# Sequence changes in a nanobody designed against methionine–tRNA ligase

The target is methionine–tRNA ligase, or a domain of it: MDNIGFEDFAKMDLRVAEVKECEDVPGADKLYRLTIDVGEERTIVAGIKQHYTREELIGKRIAVVVNLEPRKLRGIMSHGMLLAASNEDKSSVVLLTLDKDIPNGSKIS

The starting nanobody, numbered sequentially like the target, is: DVQLVESGGGLVQAGGSLRLSCAASGFTFSSETEYWGRQAPGKGREWVSGINKDGSTTAYASSVKGRFTISRDNAKNTLYLQMNNLKPEDTALYYCAKDEIDGPIFDEYWGQGTQVTVSS

In silico complex, binder last:
């Protein structure tokens, strides 16, 4: 594992977001289309459907990298990526969340 | 080893039909979402259609909706794409794919593809 300089880390724009809507993606079993509030509304596509129900996600506070190049995934334009921890075989995928309250869109560092 | 092997491509006149097949092995096919994609010469890959694990939902790119039908036979570990009313712009290498997603990071496995050439 090579070290990176702080400037490389600082390129990432990580923000607090809140899941506002969660929709199934037709023809896809592992994907949700999430509408998130990151100080503004955004759509992201996330492969967490096998690990979280819609009920668990609505209102959940999550960490998102917001300055990734947008990607078209299964016909949906995704504008960011949520952060999660996982074990080696990916049988457990756990979202990063906040210990205490802070406004949506707050910077994470 | 995960393998996805496409077949059924060929040369066809505009307005014609082809049925593509994708034979899957090395994973539990009935537990996975499957997709068709295509790549025209000099272009990036384009998602064409998807089908969930039991076939209860499907989705199509707008360019093929109403002309193409995705289906699966889980007993035979086979994915299909019925392509009707083919147009020259449908000319591409067609590949089947599955997601290698177990979390927020997207990756996909795809086969070598089968060539579809539609002449005018």
């Amino acid at each position: 594992m090579d070290n990176i300089g702080f400037e490389d880390f600082a390129k990432m724009d990580l923000r607090v977001a809140e899941v506002k809507e969660c929709e199934d993606v037709p023809g896809a079993d592992k994907l949700y289309r999430l509408t998130i509030d990151v100080g503004e509304e955004r759509t992201i596509v996330a492969g967490i459907k096998q690990h979280y129900t819609r009920e668990e996600l609505i209102g959940k506070r999550i960490a998102v990298v917001v300055n990734l190049e947008p990607r078209k995934l299964r016909g949906i334009m995704s504008h960011g990526m949520l952060l999660a921890a996982s074990n080696e075989d990916k049988s457990s995928v756990v979202l990063l969340t906040l210990d205490k309250d802070i406004p949506n869109g707050s910077k994470i560092s | 080893d995960v393998q996805l092997v496409e077949s059924g491509g060929g040369l066809v006149q505009a307005g014609g039909s082809l049925r593509l097949s994708c034979a899957a092995s090395g994973f539990t096919f009935s537990s996975e979402t499957e997709y068709w994609g295509r790549q025209a010469p000099g272009k990036g890959r384009e998602w064409v259609s998807g089908i969930n694990k039991d076939g209860s939902t499907t989705a199509y790119a707008s360019s093929v909706k109403g002309r193409f039908t995705i289906s699966r036979d889980n007993a035979k570990n086979t994915l299909y794409l019925q392509m009707n009313n083919l147009k020259p712009e449908d000319t591409a290498l067609y590949y089947c794919a599955k997601d290698e997603i177990d979390g927020p990071i997207f990756d996909e496995y795809w086969g070598q593809g089968t060539q579809v050439t539609v002449s005018s």

All structures and changes in binding described here are computational predictions, not experimental observations.

## 1. Thr58Ile and Pro104Ala

Binder Thr58, in CDR2, only grazes target Pro26 and Gly27, while Pro104, in CDR3, rests against target Leu82 and Ala84. The Thr58Ile and Pro104Ala variant is predicted to engage the target about as strongly as the starting design, which is retained.

Ile58 makes no steady contact, and Ala104 keeps only target Ala84. The binder also loses contacts with target Gly27 and Gly75, apparently at little net cost.

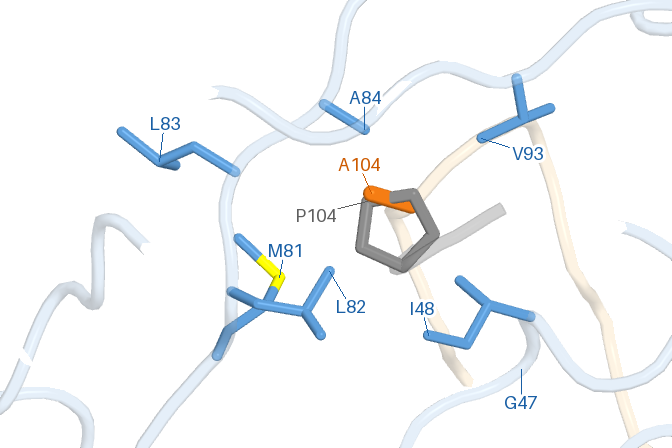
Pro104Ala, with the old side chain in gray, the new one in orange, and target residues including Leu82 and Ala84 in blue. Only one of the repeated predictions is pictured each time, with dashes for its possible hydrogen bonds; some don't hold up in repeat predictions, and the text doesn't count them.

## 2. Thr33Asp and Ile105Trp

In CDR1, Thr33 touches target Ala28 and hydrogen-bonds to target Asp29; in CDR3, Ile105 scarcely reaches target Met81. When Thr33Asp and Ile105Trp enter the binder, predicted affinity rises, and both are carried forward.

Asp33 lies along the target loop from Gly27 to Asp29, keeping a hydrogen bond to the Asp29 backbone despite their like charges. Trp105 settles against target Met81, whose flexible, sulfur-containing side chain suits an aromatic partner. Either improved fit could account for the gain.

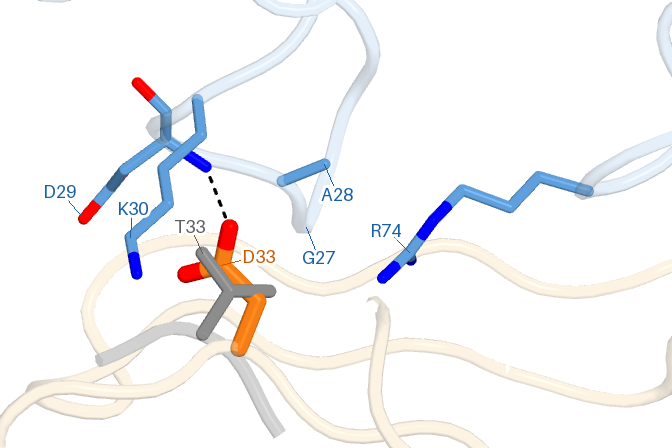
Thr33Asp beside target Gly27, Ala28 and Asp29.

## 3. Asp102Gln

In the best design so far, CDR3 residue Asp102 forms a salt bridge with target Lys90. For Asp102Gln, the prediction is essentially unchanged binding, and aspartate stays.

The neutral glutamine makes only marginal contact with the lysine. The salt bridge probably contributes little, as is common when water competes for the charged groups.

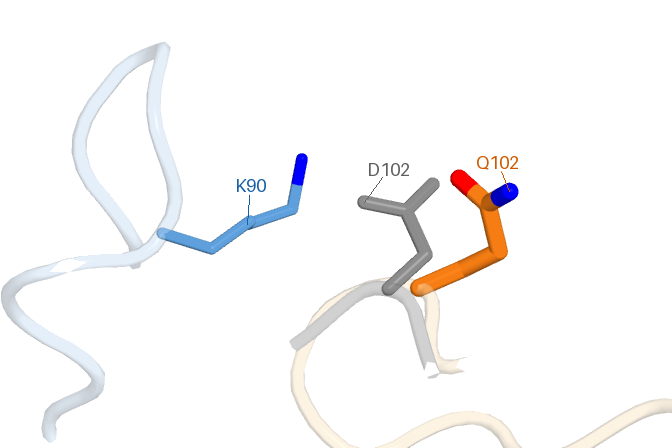
Asp102Gln beside target Lys90.

## 4. Glu32Arg

Binder Glu32, in CDR1, forms a salt bridge with target Lys30. After Glu32Arg, the binder is expected to bind more loosely, so the change is dropped.

Arg32 places a positive charge close to the lysine. Turning attraction into repulsion is the likely cause, and a regained contact between framework Trp47 and target Gly75 does not appear to compensate.

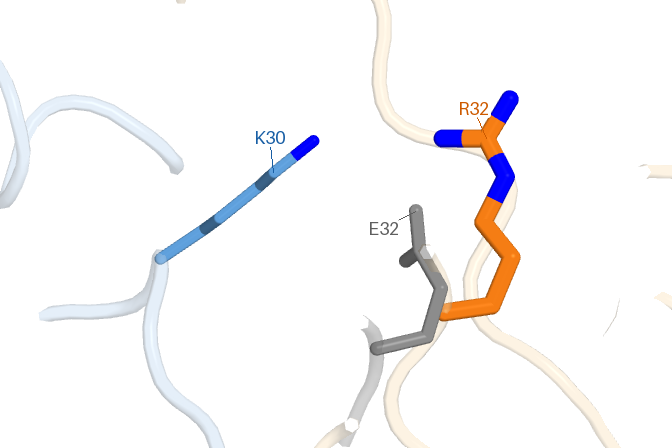
Glu32Arg beside target Lys30.

## 5. Asn52Ser

CDR2 residue Asn52 lies against target Gly27 and Asp29, with a backbone-to-backbone hydrogen bond to the former and a hydrogen bond to the latter's side chain. The Asn52Ser variant is modelled to engage the target less strongly than the best design so far and is set aside.

Ser52 retains only the backbone bond, and binder Phe106 loses its hydrogen bond to target Arg71. Serine is probably too short to reach the carboxylate that the asparagine amide engages.

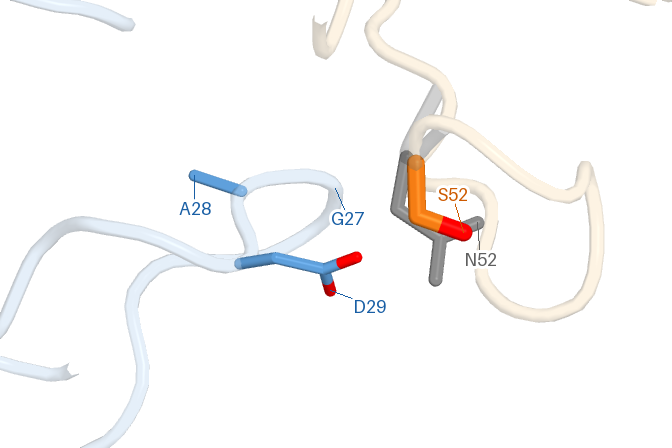
Asn52Ser with target Gly27, Ala28 and Asp29.

## 6. Asp33Gln and Asp107Tyr

Binder Asp33 follows the target's Gly27–Asp29 loop, and Asp107, in CDR3, forms a salt bridge with target Arg71. With Asp33Gln and Asp107Tyr in place, computed affinity falls, and neither is kept.

Gln33 still bonds to the target Asp29 backbone but leaves Ala28, while Tyr107 merely brushes target Arg71. Binder Asn52 loses its hydrogen bond to target Asp29, and binder Lys98 approaches the like-charged target Lys30. The cost cannot be assigned to either change from this trial alone.

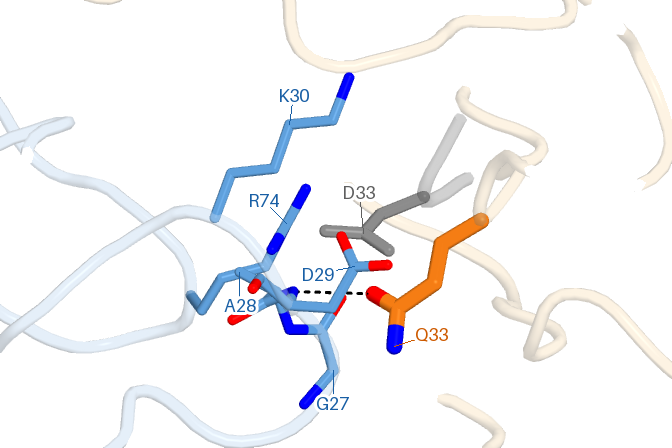
Asp33Gln with target Gly27 to Lys30 and Arg74.

## 7. Asp107Gly

This trial alters only binder Asp107, the salt-bridge partner of target Arg71. The predicted result for Asp107Gly is no real change in binding, and aspartate remains.

Glycine hardly contacts the arginine, so this bridge also seems dispensable. The loss in trial 6 therefore more plausibly comes from Gln33 or from the bulk of Tyr107.

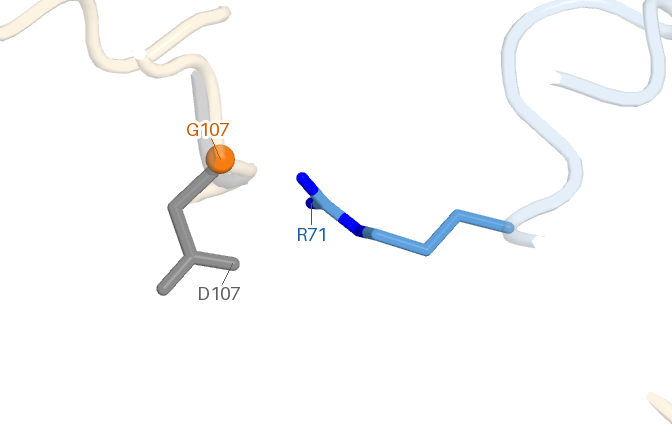
Asp107Gly beside target Arg71.

## 8. Trp105Leu

Binder Trp105 leans on target Met81. After Trp105Leu, the binder is predicted to bind much as before, and tryptophan is retained.

Leu105 also meets the methionine, although neighbouring Phe106 loses touch with target Val45. An aromatic ring thus seems unnecessary here, provided a nonpolar side chain can reach target Met81.

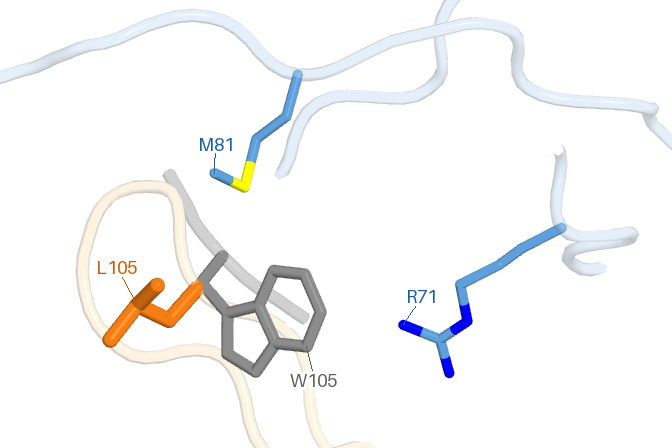
Trp105Leu with target Arg71 and Met81.

## 9. Ala59Trp

Ala59, in CDR2, sits against target Pro26. The Ala59Trp variant is predicted to hold the target less strongly than the best design so far and is not adopted.

Trp59 touches the same proline and gains no new partner. Elsewhere, binder Asn52 loses packing against target Gly27, as does binder Phe106 against target Arg71. The large ring may nudge the binder away from its preferred seating.

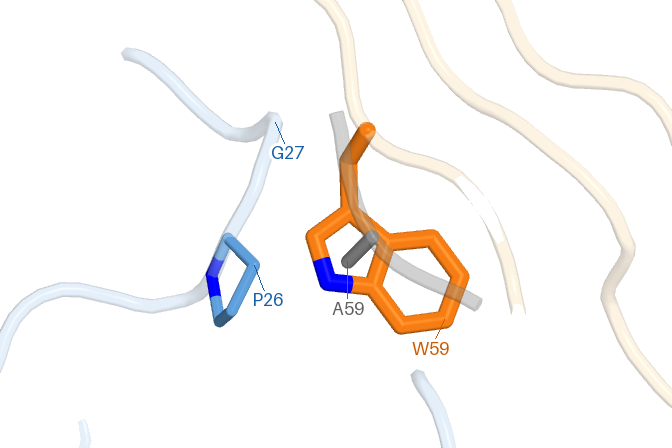
Ala59Trp beside target Pro26 and Gly27.

## 10. Phe106Ile

CDR3 residue Phe106 contacts target Val45, Arg71 and Leu73, and its backbone hydrogen-bonds to that arginine. When Phe106Ile is introduced, predicted affinity rises sharply, and this variant becomes the best design so far.

Ile106 preserves the hydrogen bond and nestles among target Leu31, Val45, Ala46, Gly47 and Leu73. A compact, branched side chain probably fits this largely nonpolar patch better than a flat ring. Binder Pro104 also gains contact with target Met81, and binder Asp33 bonds to the target Lys30 backbone. The salt bridge from binder Asp107 disappears, again suggesting that it matters little.

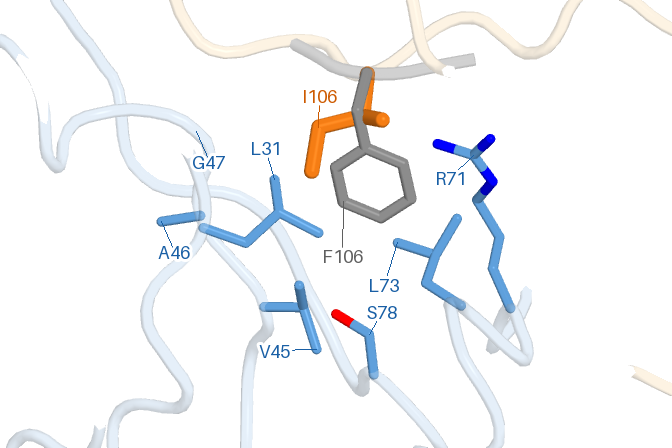
Phe106Ile among target Leu31, Val45, Ala46, Gly47, Arg71 and Leu73.

## 11. Thr57Asp and Trp105Ile

Thr57, in CDR2, hydrogen-bonds to the backbone of target Gly27, and binder Trp105 now rests on both target Arg71 and Met81. For Thr57Asp with Trp105Ile, the prediction is much weaker binding, and the pair is discarded.

The complex cannot be modelled reliably, so there are no contacts to explain the loss or to separate the two changes.

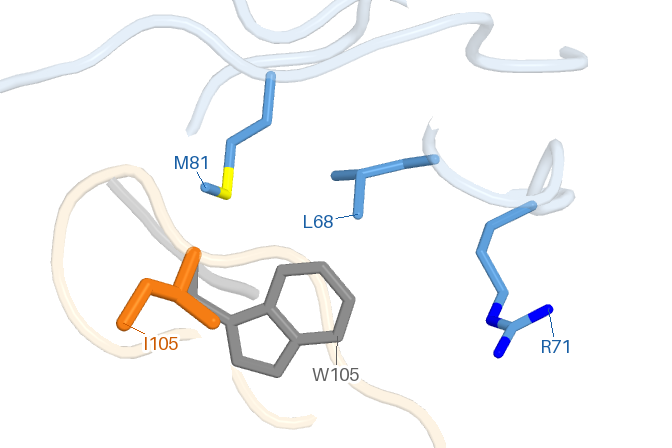
Trp105Ile with target Leu68, Arg71 and Met81.

## 12. Asp33Glu and Thr57Asp

Binder Asp33 hydrogen-bonds to the target backbone at Asp29 and Lys30, and binder Thr57 does so at Gly27. After Asp33Glu and Thr57Asp, the binder is expected to bind about as before, and neither change is carried forward.

Glu33 keeps its predecessor's hydrogen bonds and adds a salt bridge with target Arg74, while Asp57 still bonds to target Gly27. Tolerance of Asp57 points toward Trp105Ile as the difficulty in trial 11, although Glu33 could be masking a cost here.

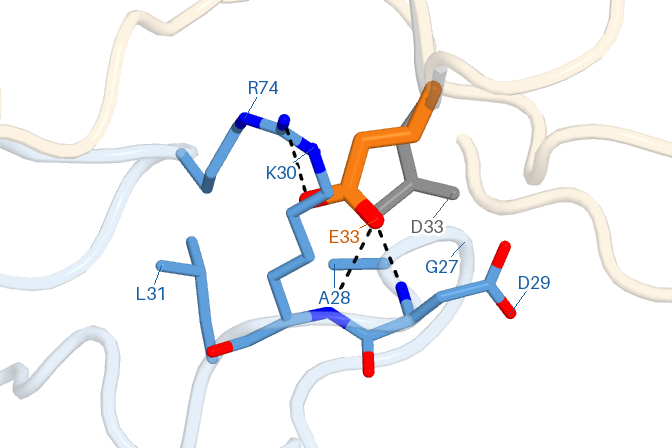
Asp33Glu with target Gly27 to Leu31 and Arg74.

## 13. Asp33Thr

Binder Asp33, which lies along target Gly27 to Lys30, returns to its starting identity. The Asp33Thr variant is computed to engage the target less strongly than the best design so far, so aspartate stays.

Thr33 touches target Ala28 and hydrogen-bonds to target Asp29, but the bond to the Lys30 backbone is gone. Binder Asn52 also loses its hydrogen bonds to target Gly27 and Asp29. This isolated change suggests that aspartate's fit to the loop, and its support of Asn52, outweigh the nearby like charge.

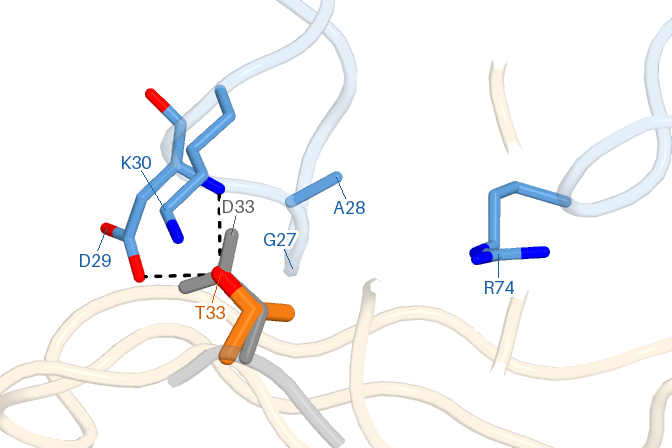
Asp33Thr beside target Gly27, Ala28, Asp29 and Lys30.

## 14. Gly50Arg and Asp102Glu

Gly50, in CDR2, makes only glancing contact with target Gly27 and Arg74, while binder Asp102 pairs with target Lys90. When Gly50Arg and Asp102Glu are introduced, predicted affinity falls steeply, and both are rejected.

Arg50 presses against target Val25 and Gly27 and bonds to the target backbone at Pro26 and Arg74. Glu102 gives up the salt bridge, and binder Lys53 loses its own to target Asp29. Since trial 3 tolerates losing the bridge at 102, the likelier cause is a bulky cation crowded in near target Arg74, though that change is not tested alone.

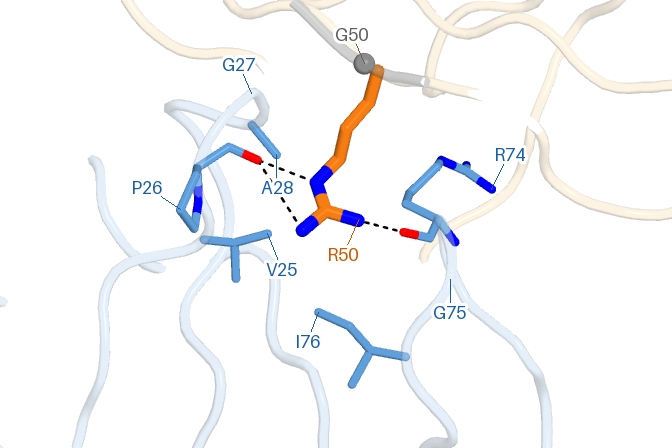
Gly50Arg with target Val25 to Gly27 and Arg74 to Ile76.

## 15. Glu34Pro

CDR1 residue Glu34 only skims target Gly27 and Arg74. For Glu34Pro, the prediction is tighter binding, and the change is kept.

Pro34 itself has little contact with the target. The backbone of neighbouring Asp33, however, gains a hydrogen bond to target Arg74, while that residue's bond to target Lys30 is lost. Proline restricts backbone rotation and may hold CDR1 in a favorable shape, making the benefit indirect.

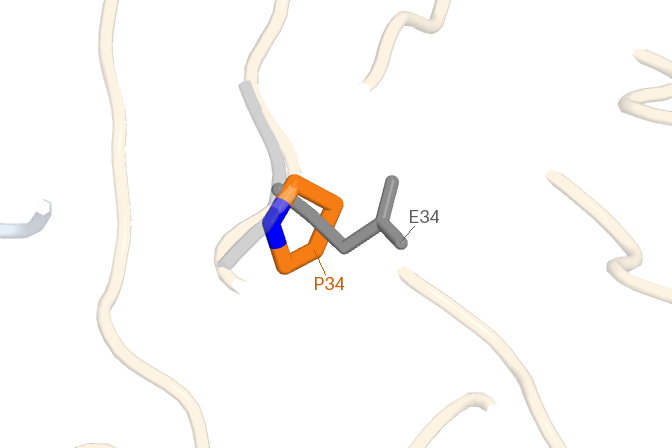
Glu34Pro, with no target residue near enough to be drawn.

## 16. Asp33Ala and Trp105Ile

Binder Asp33 now contacts target Ala28, Asp29 and Arg74, and binder Trp105 spans target Arg71 and Met81. After Asp33Ala and Trp105Ile, the binder is predicted to bind far more loosely, and neither change is retained.

Ala33 keeps only the backbone bond to target Arg74, and Ile105 scarcely reaches target Met81. Target Asp29 also loses its hydrogen bond with binder Asn52 and its salt bridge with binder Lys53. Both changes may contribute: Trp105Ile recurs from trial 11, but is never tried alone.

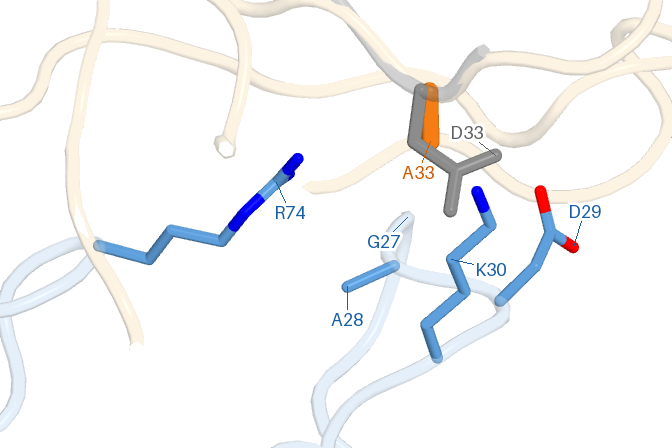
Asp33Ala with target Ala28, Asp29 and Arg74.

## The best design and what the predictions favor

The best design overall is that of trial 15, which carries Thr33Asp, Glu34Pro, Ile105Trp and Phe106Ile and is predicted to bind far better than the starting nanobody.

Its sequence is: DVQLVESGGGLVQAGGSLRLSCAASGFTFSSEDPYWGRQAPGKGREWVSGINKDGSTTAYASSVKGRFTISRDNAKNTLYLQMNNLKPEDTALYYCAKDEIDGPWIDEYWGQGTQVTVSS

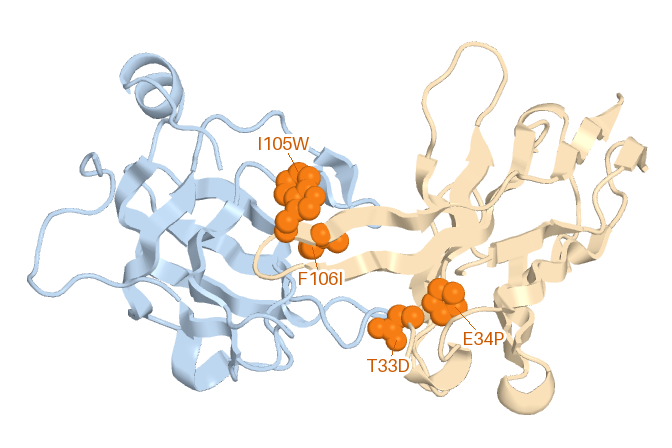
The whole final complex, with the target in pale blue, the binder in pale orange, and side chains that differ from the start as orange spheres.

In CDR3, the predictions favor nonpolar side chains of suitable shape. Isoleucine at 106, facing the target patch around Leu31, Val45 and Leu73, gives the largest gain. Position 105 is served by tryptophan against target Met81, with leucine comparable when tested alongside Phe106; isoleucine reaches poorly and appears best avoided.

Along the target's Pro26–Lys30 loop, the predictions favor a polar network: glutamate at binder position 32 opposite target Lys30, aspartate or possibly glutamate at 33, and asparagine at 52. Every variant that loses the hydrogen bond between binder Asn52 and target Asp29 is predicted to bind more weakly. Proline is preferred at 34, probably for its effect on the backbone. Binder Tyr35, Trp47 and Asp99 surround target Arg74, although their importance is untested.

The predictions disfavor arginine at 32 and bulky replacements for Ala59 and, less certainly, Gly50. By contrast, the salt bridges from binder positions 102 and 107 can each be lost at little predicted cost.